Target, an NmrA-like domain-containing protein from Sphingomonadales: MKILLTAAAGHQGKLLLPKLSALGHTVRAARATPGKDDELLALGASEVFVGDLTEVDTYTRALEDCDAVYHVGPAGIARETDYGLAMIEAARRNGTRHVVMSSVYHTIIDIVQHRWKRDIEEKLFESGLNCTVLRPCDFMVVEHYIDIPLRTGVLPMFWNIAGERRGSMIAIDDLTDVAAKVLTEGSRHYFANYELAGPDKLNAHEIARILSRVMAKPIAVEEQSPEQFMKRNFGLEEISGVWREYLDVISSISAWYSKHDFVGNPNVLEWLLGRPATNFETFARKQVPSTAS

Starting minibinder, 88 residues: SELADLLEELKEALDDDDDDDDEIAKILDKLKDAYDEFIKNGDDDMDPATYAAFGFANFLKMASKVDGVDSPLAIFSKKELKEMVKQL

Structure prediction before any mutation:
Amino acid sequence: MKILLTAAAGHQGKLLLPKLSALGHTVRAARATPGKDDELLALGASEVFVGDLTEVDTYTRALEDCDAVYHVGPAGIARETDYGLAMIEAARRNGTRHVVMSSVYHTIIDIVQHRWKRDIEEKLFESGLNCTVLRPCDFMVVEHYIDIPLRTGVLPMFWNIAGERRGSMIAIDDLTDVAAKVLTEGSRHYFANYELAGPDKLNAHEIARILSRVMAKPIAVEEQSPEQFMKRNFGLEEISGVWREYLDVISSISAWYSKHDFVGNPNVLEWLLGRPATNFETFARKQVPSTAS
Amino acid sequence: SELADLLEELKEALDDDDDDDDEIAKILDKLKDAYDEFIKNGDDDMDPATYAAFGFANFLKMASKVDGVDSPLAIFSKKELKEMVKQL
């Protein structure tokens, strides 16, 4: 099939693109800005598309002659809705056979970024397009769970202030295995909403204990408010303007996660994978060279 | 440090309203690449300029990794980036 992959140089895109190419798909890799053509072609893209996909006419051109789209919108900003609405209209104009949207686990929870994705999901189902919605939980983010603790000895947590709240996570490699399967199998997945979680239900201290074993050094948990996190990690004295807008988004997330567990169920993910899902310790050991023996 | 130098280059490019979105995107990509080199080879001693650049590059990488952002210009306009870097 010919597949449009949006945000192709992002972490999902970089993992999904070679999987789709290896399965014999032709992939148009899209991103907002130039400068990654050689990298995307080397990963298996047949062509690169550059443009502002909040513009319906641009998205319509990006989808020309594509059988399907894997849509990933920019998380954490209100413009995500514009990307989603442009996708839906562009897919209608092109008669796109299959729309696969990357959404979020527990979309019904009253967190501002969940509302943006929920609004897109509603419009997608109202459109009559053949769609599949993937709802992954929190990604195992290397920059947060590996890079910072490895360099500093500290796992900063700005959402688990009570220290005991548990969360589910998903390895991005597992998510992209599911995405590749869904796109390849096509109509078997039409109109499905898949909530995708790995097997872990971990609090910050359990995560740090796993990291301490994997990295062979003590990793401490440091609970930081969203404001403390931004000031300490970005060198800001005051938070205003665009930084305040971002702070408000992560503060909304932090407020909910500090009061409630964010846990999911791995059955759908493991059913789609046909294997056990990747747990956090396995993920961490892949990122950090072994100290075994 | 290369991180601090790249942040200053970004500030200068954003102040120049002769708007080459391609130049801004290249500097942002270089910042993310310099972050990766710094993690691999850097030490714990950071002057304030390097600390600010490291934090900004970490933010860009976290934002570009979470849920489908492959460029900060997909999240933030040039105007928004200009405002953000002025506070660094």
């Amino acid at each position: 099939m010919k597949i449009l992959l949006t945000a192709a140089a992002g972490h999902q895109g970089k993992l999904l693109l070679p999987k789709l190419s290896a399965l014999g798909h032709t992939v148009r890799a899209a991103r907002a800005t130039p400068g990654k053509d050689d990298e995307l072609l080397a990963l298996g893209a047949s062509e690169v598309f550059v443009g502002d996909l909040t513009e319906v006419d641009t998205y319509t051109r990006a989808l020309e002659d594509c059988d399907a789209v894997y849509h990933v919108g920019p998380a954490g900003i209100a413009r995500e809705t514009d990307y989603g609405l442009a996708m839906i209209e562009a897919a209608r104009r092109n008669g796109t056979r299959h729309v696969v949207m990357s959404s979020v686990y527990h979309t019904i929870i009253d967190i501002v970024q969940h509302r943006w994705k929920r609004d897109i999901e509603e419009k997608l189902f109202e459109s009559g397009l053949n769609c599949t919605v993937l709802r992954p939980c929190d990604f195992m983010v290397v920059e947060h769970y590996i890079d910072i603790p490895l360099r500093t000895g500290v796992l900063p947590m700005f959402w688990n202030i009570a220290g005991e709240r548990r969360g589910s996570m998903i390895a991005i490699d597992d998510l992209t295995d599911v995405a590749a399967k869904v796109l390849t199998e096509g109509s078997r997945h039409y109109f499905a909403n898949y909530e995708l979680a790995g097997p872990d239900k971990l609090n910050a201290h359990e995560i740090a204990r796993i990291l301490s074993r994997v990295m062979a050094k003590p990793i401490a948990v440091e609970e930081q408010s969203p404001e403390q996190f931004m000031k300490r990690n970005f060198g800001l004295e005051e938070i205003s303007g665009v930084w305040r807008e971002y702070l408000d988004v992560i503060s909304s997330i932090s407020a909910w996660y500090s009061k409630h567990d964010f846990v999911g169920n791995p059955n759908v993910l493991e059913w789609l994978l046909g294997r056990p899902a990747t747990n956090f310790e396995t993920f961490a050991r892949k990122q950090v060279p072994s100290t075994a023996s | 440090s290369e991180l601090a130098d790249l942040l200053e280059e970004l500030k200068e490019a954003l102040d120049d309203d002769d708007d080459d979105d391609d130049e801004i995107a290249k500097i942002l990509d270089k910042l993310k690449d310099a972050y990766d080199e710094f993690i691999k080879n850097g030490d714990d001693d950071m002057d304030p300029a390097t600390y600010a650049a490291f934090g900004f590059a970490n933010f860009l990488k976290m934002a570009s990794k979470v849920d489908g952002v492959d460029s900060p210009l997909a999240i933030f306009s040039k105007k928004e980036l200009k405002e953000m870097v002025k506070q660094l």

The site combines target loops around A7–G10, T33 and P74 with charged helical residues such as E143, D147 and R151, and an aromatic patch of F229, F234, W243 and Y246. The binder meets it mainly with helices 2, 3 and 4 and the loop following helix 3. Nothing here is measured: all structures and effects are predictions. Mutations are always in the binder, and each variant is compared with its parent, the best design so far.

D43E+K65R makes two swaps that preserve charge. Loop residue D43 hydrogen-bonds through its backbone to target R151, while K65 in helix 3 lies against target H11, V141 and I172. The pair is predicted to match the parent. E43 keeps the backbone bond, and R65 trades target V141 and I172 for a salt bridge with E143, perhaps an even exchange.

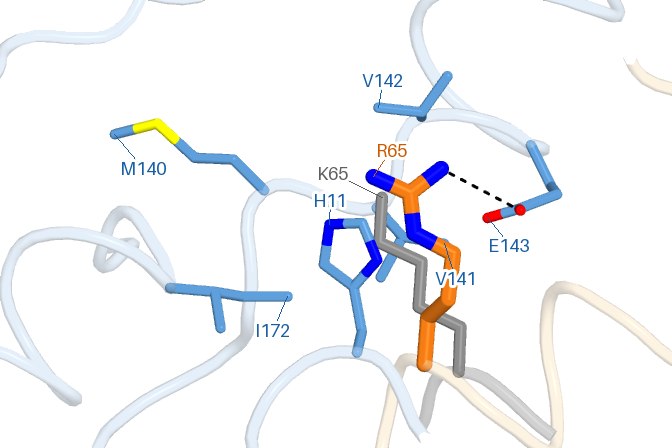
K65R near target H11, V141, E143 and I172, with the old side chain gray, the new one orange and target residues blue. These views use one predicted model apiece and draw its polar contacts as dashes; the text counts only contacts that most of the models share.

D22S shortens a helix 2 residue that rests on target P34. For this binder, the mutation is modelled as roughly binding-neutral. Serine only grazes the proline, and binder L88 loses contact with target L236, suggesting that neither contact matters much here.

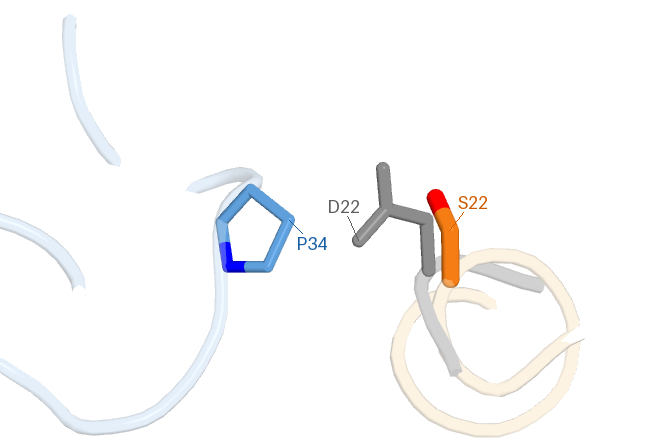
D22S beside target P34.

D67H+L73Q alters helix 3 and the following loop. D67 touches target A75 and forms a salt bridge with target K117, though it also sits near the target's acidic E80; L73 leans on target T33. The predicted verdict is reduced binding. The variant cannot be placed reliably on the target, so there are no new contacts to explain the loss.

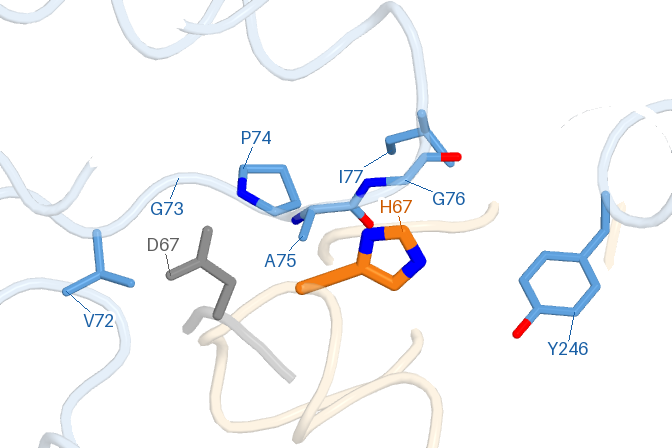
D67H overlaid on the parent's pose, near target P74, A75, I77 and Y246.

F56M+A74Y replaces a helix 3 ring lying against target W243 and enlarges a loop alanine that skims target A32, P74, I77, R79 and Y83. According to the prediction, this variant binds worse than the parent. Its pose is uncertain. Losing an aromatic contact and crowding the loop are both plausible causes.

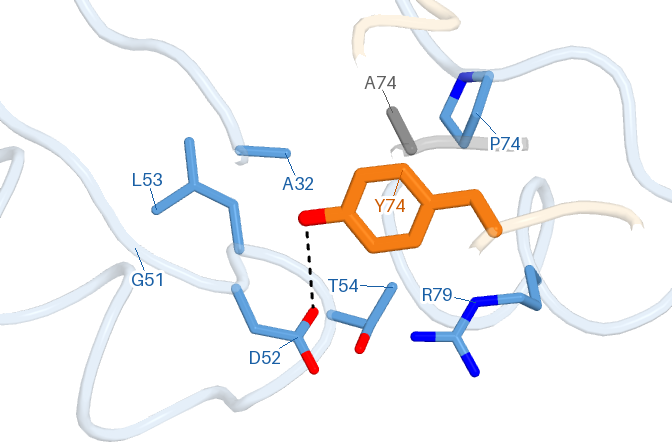
A74Y near target A32, D52, P74 and R79.

D22F+A25S changes two helix 2 residues, which touch target P34 and T33 respectively. In the model, it stands about level with the parent. F22 covers target P34 and G35, and S25 hydrogen-bonds to target T33 and the P34 backbone. Losses elsewhere, including the salt bridge from binder D29 to target R31, may cancel those gains.

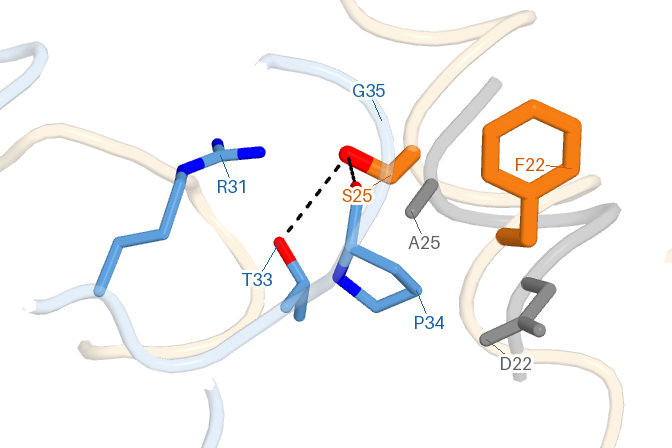
D22F+A25S alongside target R31, T33, P34 and G35.

F38Y adds a hydroxyl to a helix 2 ring that sits against target R151. It is expected to make little difference to binding. The tyrosine hardly reaches the arginine, so this packing is probably dispensable.

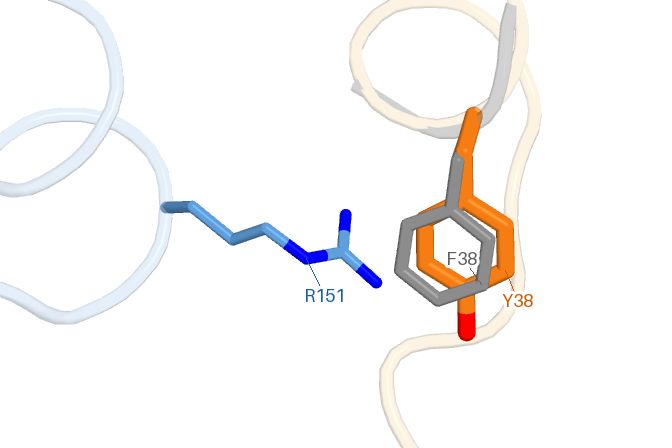
F38Y beside target R151.

F59Y+M62F enlarges two helix 3 residues: F59 nestles among target F234, W243 and Y246, and M62 meets target F229. The computed verdict is weaker binding. No dependable pose emerges. The aromatic patch may tolerate a hydroxyl or extra bulk poorly, but the two effects cannot be separated.

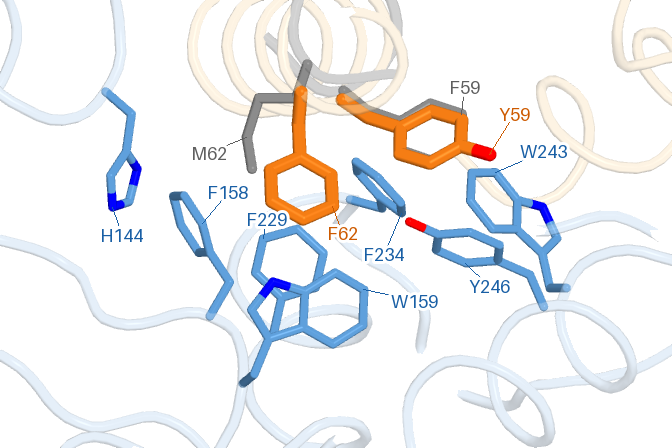
F59Y+M62F among target H144, F229, F234, W243 and Y246.

N58F puts a ring in place of a helix 3 asparagine that only brushes target E143 and I148. This variant is predicted to bind better than the parent, and it replaces the starting design in that role. F58 packs against target I148 and F229, while binder M62 gives up its own contact with that phenylalanine. The likely benefit is that a large nonpolar side chain covers hydrophobic surface the small amide left unused.

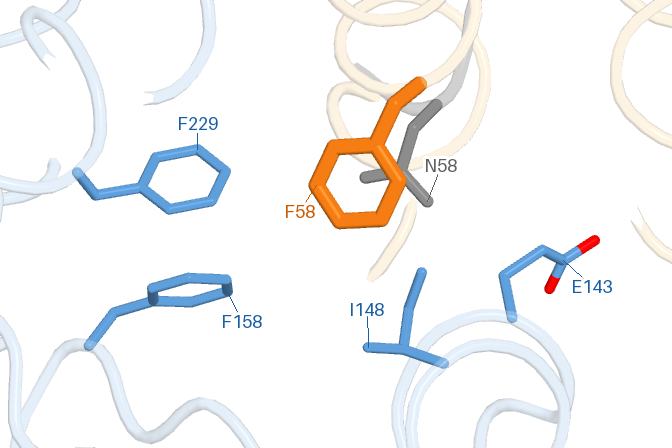
N58F near target E143, I148, F158 and F229.

K65S+V69I shortens one side chain and enlarges another. In this parent, K65 touches target V141 and hydrogen-bonds to target H144, while loop residue V69 rests on target P74. The pair outperforms the parent by a wide predicted margin, and both mutations are carried forward. S65 hydrogen-bonds to target E143, I69 stays on the proline, and binder Q87 gains contacts with target E237, E238 and S240, though a few others lapse. A compact hydrogen-bond donor may fit position 65 better, and isoleucine may cover the proline more fully, but neither can take sole credit.

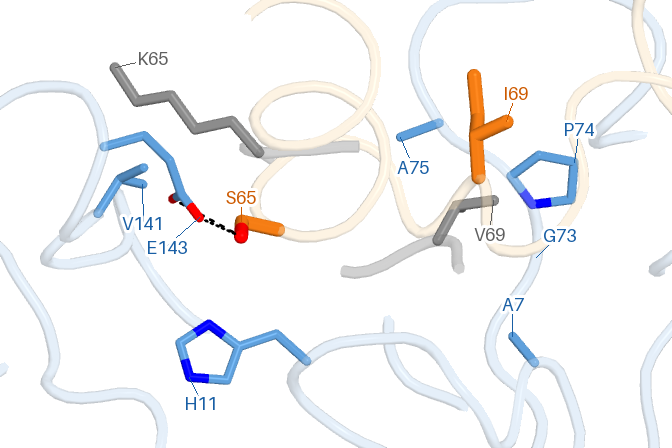
K65S+V69I with target H11, P74, V141 and E143.

G55S+Q87N changes a helix 3 glycine at the fringe of target N233–G235 and a well-connected glutamine in helix 4. Q87 hydrogen-bonds to target E237 and S240 and lies against target E238 and W243. The combination is predicted to hinder binding. S55 reaches target F234, but N87 holds no stable contact and binder L88 leaves target L236. Asparagine, one methylene shorter, may simply fall short of the target loop.

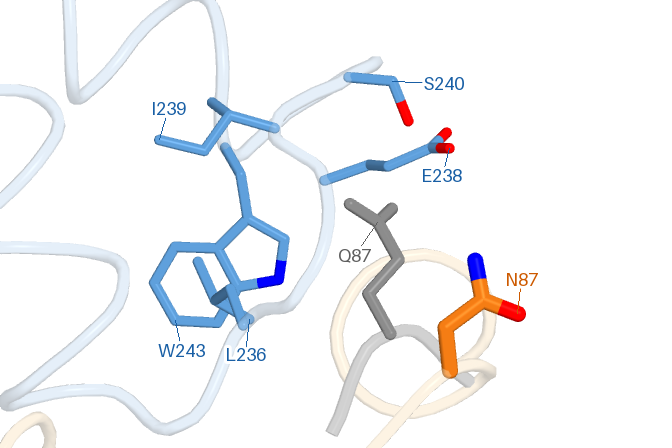
Q87N near target L236, E238, S240 and W243.

A74K+M84L replaces the loop alanine, whose backbone now bonds to target R79, and a helix 4 methionine lying on target V242 and W243. The modelled verdict is greatly reduced binding. L84 keeps the methionine's contacts. K74 meets target A32 and Y83 and forms a salt bridge with target D52, but binder S65 loses its bond to target E143. One reading is that a long residue at 74 shifts the binder, costing more than the salt bridge returns. That would also fit the A74Y variant, although neither was tested alone.

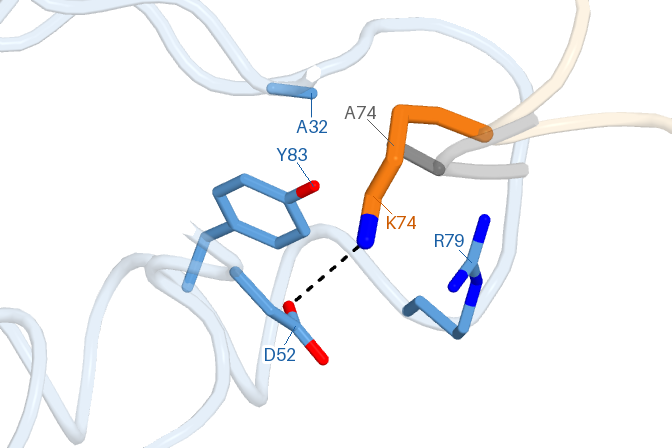
A74K among target A32, D52, R79 and Y83.

S64D+I75V adds a charge in helix 3, where S64 lightly touches target A9, G10 and H11, and trims a loop residue packed against target P74 and I77. The prediction has this variant binding better than the parent, so both mutations are kept. D64 sits on target G10 and hydrogen-bonds to the backbone of target H11. V75 retains its packing and adds a backbone bond to target R79, while binder D70 regains a bond to the target A8 backbone. Carboxylates suit exposed backbone NH groups, and the smaller valine may let the loop settle closer; either could contribute.

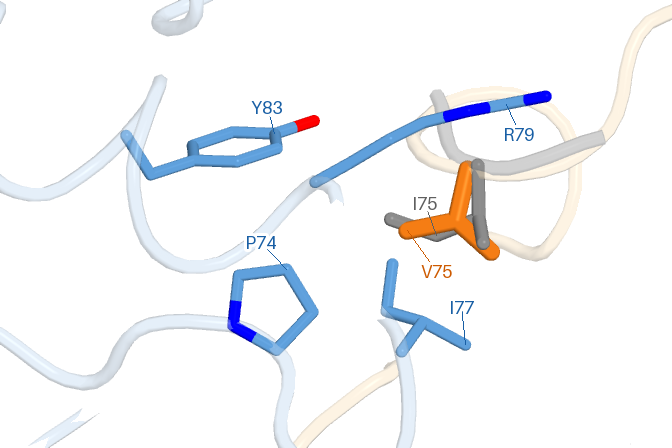
I75V with target P74, I77, R79 and Y83.

S65K+I69D restores lysine where S65 now hydrogen-bonds to target H11 and E143, and puts an acid where I69 covers target P74. It is predicted to underperform the parent by a long way. K65 touches only target V141, D69 scarcely reaches the proline, and binder D64 loses its hold on target G10 and H11. Lost hydrogen bonds and lost nonpolar packing are both likely costs, consistent with the earlier gain at these positions.

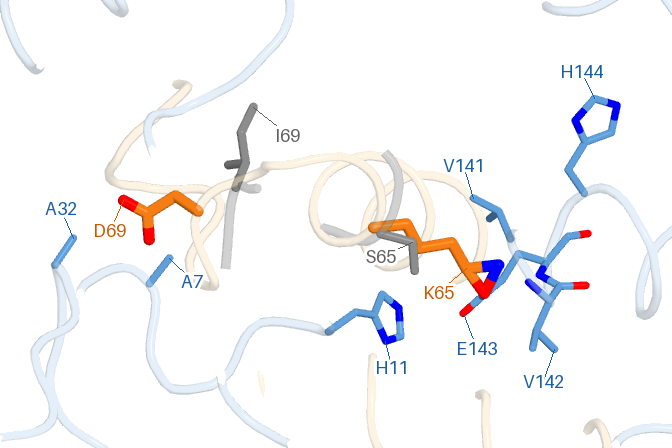
S65K+I69D near target A7, H11, A32, V141 and E143.

D67K+M84I reverses one charge and introduces a branched side chain. D67 now hydrogen-bonds to target Y246 and pairs backbones with target A75, while M84 still lies on target V242 and W243. For this binder, the pair is computed to weaken binding. I84 preserves those contacts, and K67 keeps the backbone bond but merely packs against the tyrosine. The missing hydrogen bond may be responsible, as may binder F56 coming away from target W243.

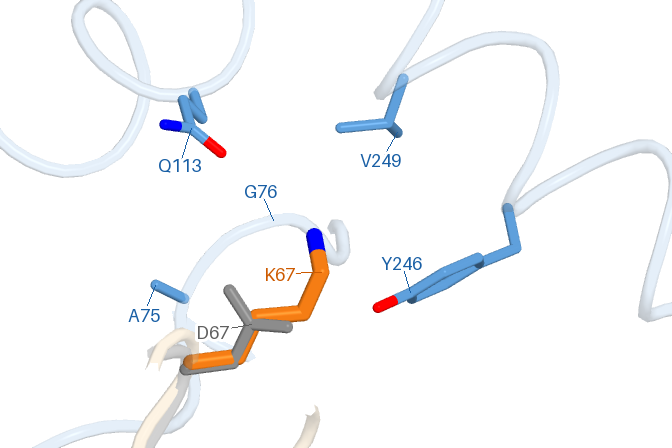
D67K near target A75, G76, Q113, Y246 and V249.

The best design overall carries N58F+S64D+K65S+V69I+I75V. It has a confidently modelled interface and is predicted to bind far better than the start.

Final sequence: SELADLLEELKEALDDDDDDDDEIAKILDKLKDAYDEFIKNGDDDMDPATYAAFGFAFFLKMADSVDGIDSPLAVFSKKELKEMVKQL

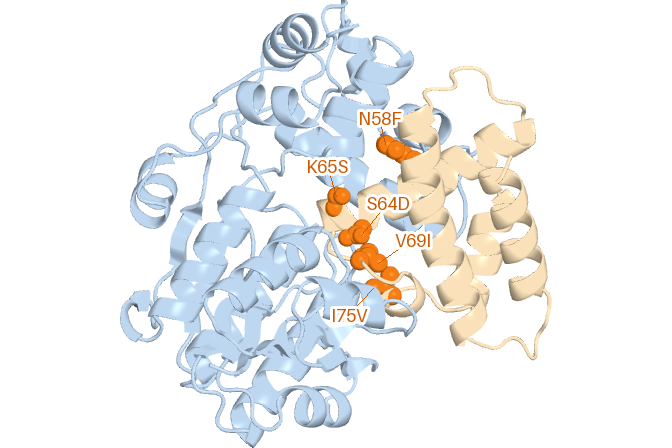
The whole final complex, with the target pale blue, the binder pale orange and the side chains that differ from the start as orange spheres.

Against this target, the predictions favor a helix 3 that is aromatic in one stretch and polar in the next. Binder F56, F58 and F59 cover the target's aromatic patch and I148, with F58 the only gain traced to a single mutation. Further along, short polar residues are preferred: an acid at binder 64 for the target H11 backbone, serine at 65 for target H11 and E143, and aspartate at 67 for target Y246. In the binder's next loop, the favored pattern is branched hydrophobes at 69 and 75 on target P74, aspartate at 70 against target A7–G10 and R31, and a small residue at 74. Helix 4 contributes M84 on target V242 and W243, and Q87 reaching target S240.

The predictions argue against lysine at binder 65, an acid at 69, bulk at 74, replacing D67, shortening Q87 or disturbing F56 and F59, although each warning rests on paired mutations. The changes tried at binder 22, 25, 38 and 43 make little difference, and a new salt bridge is no guarantee of better predicted binding.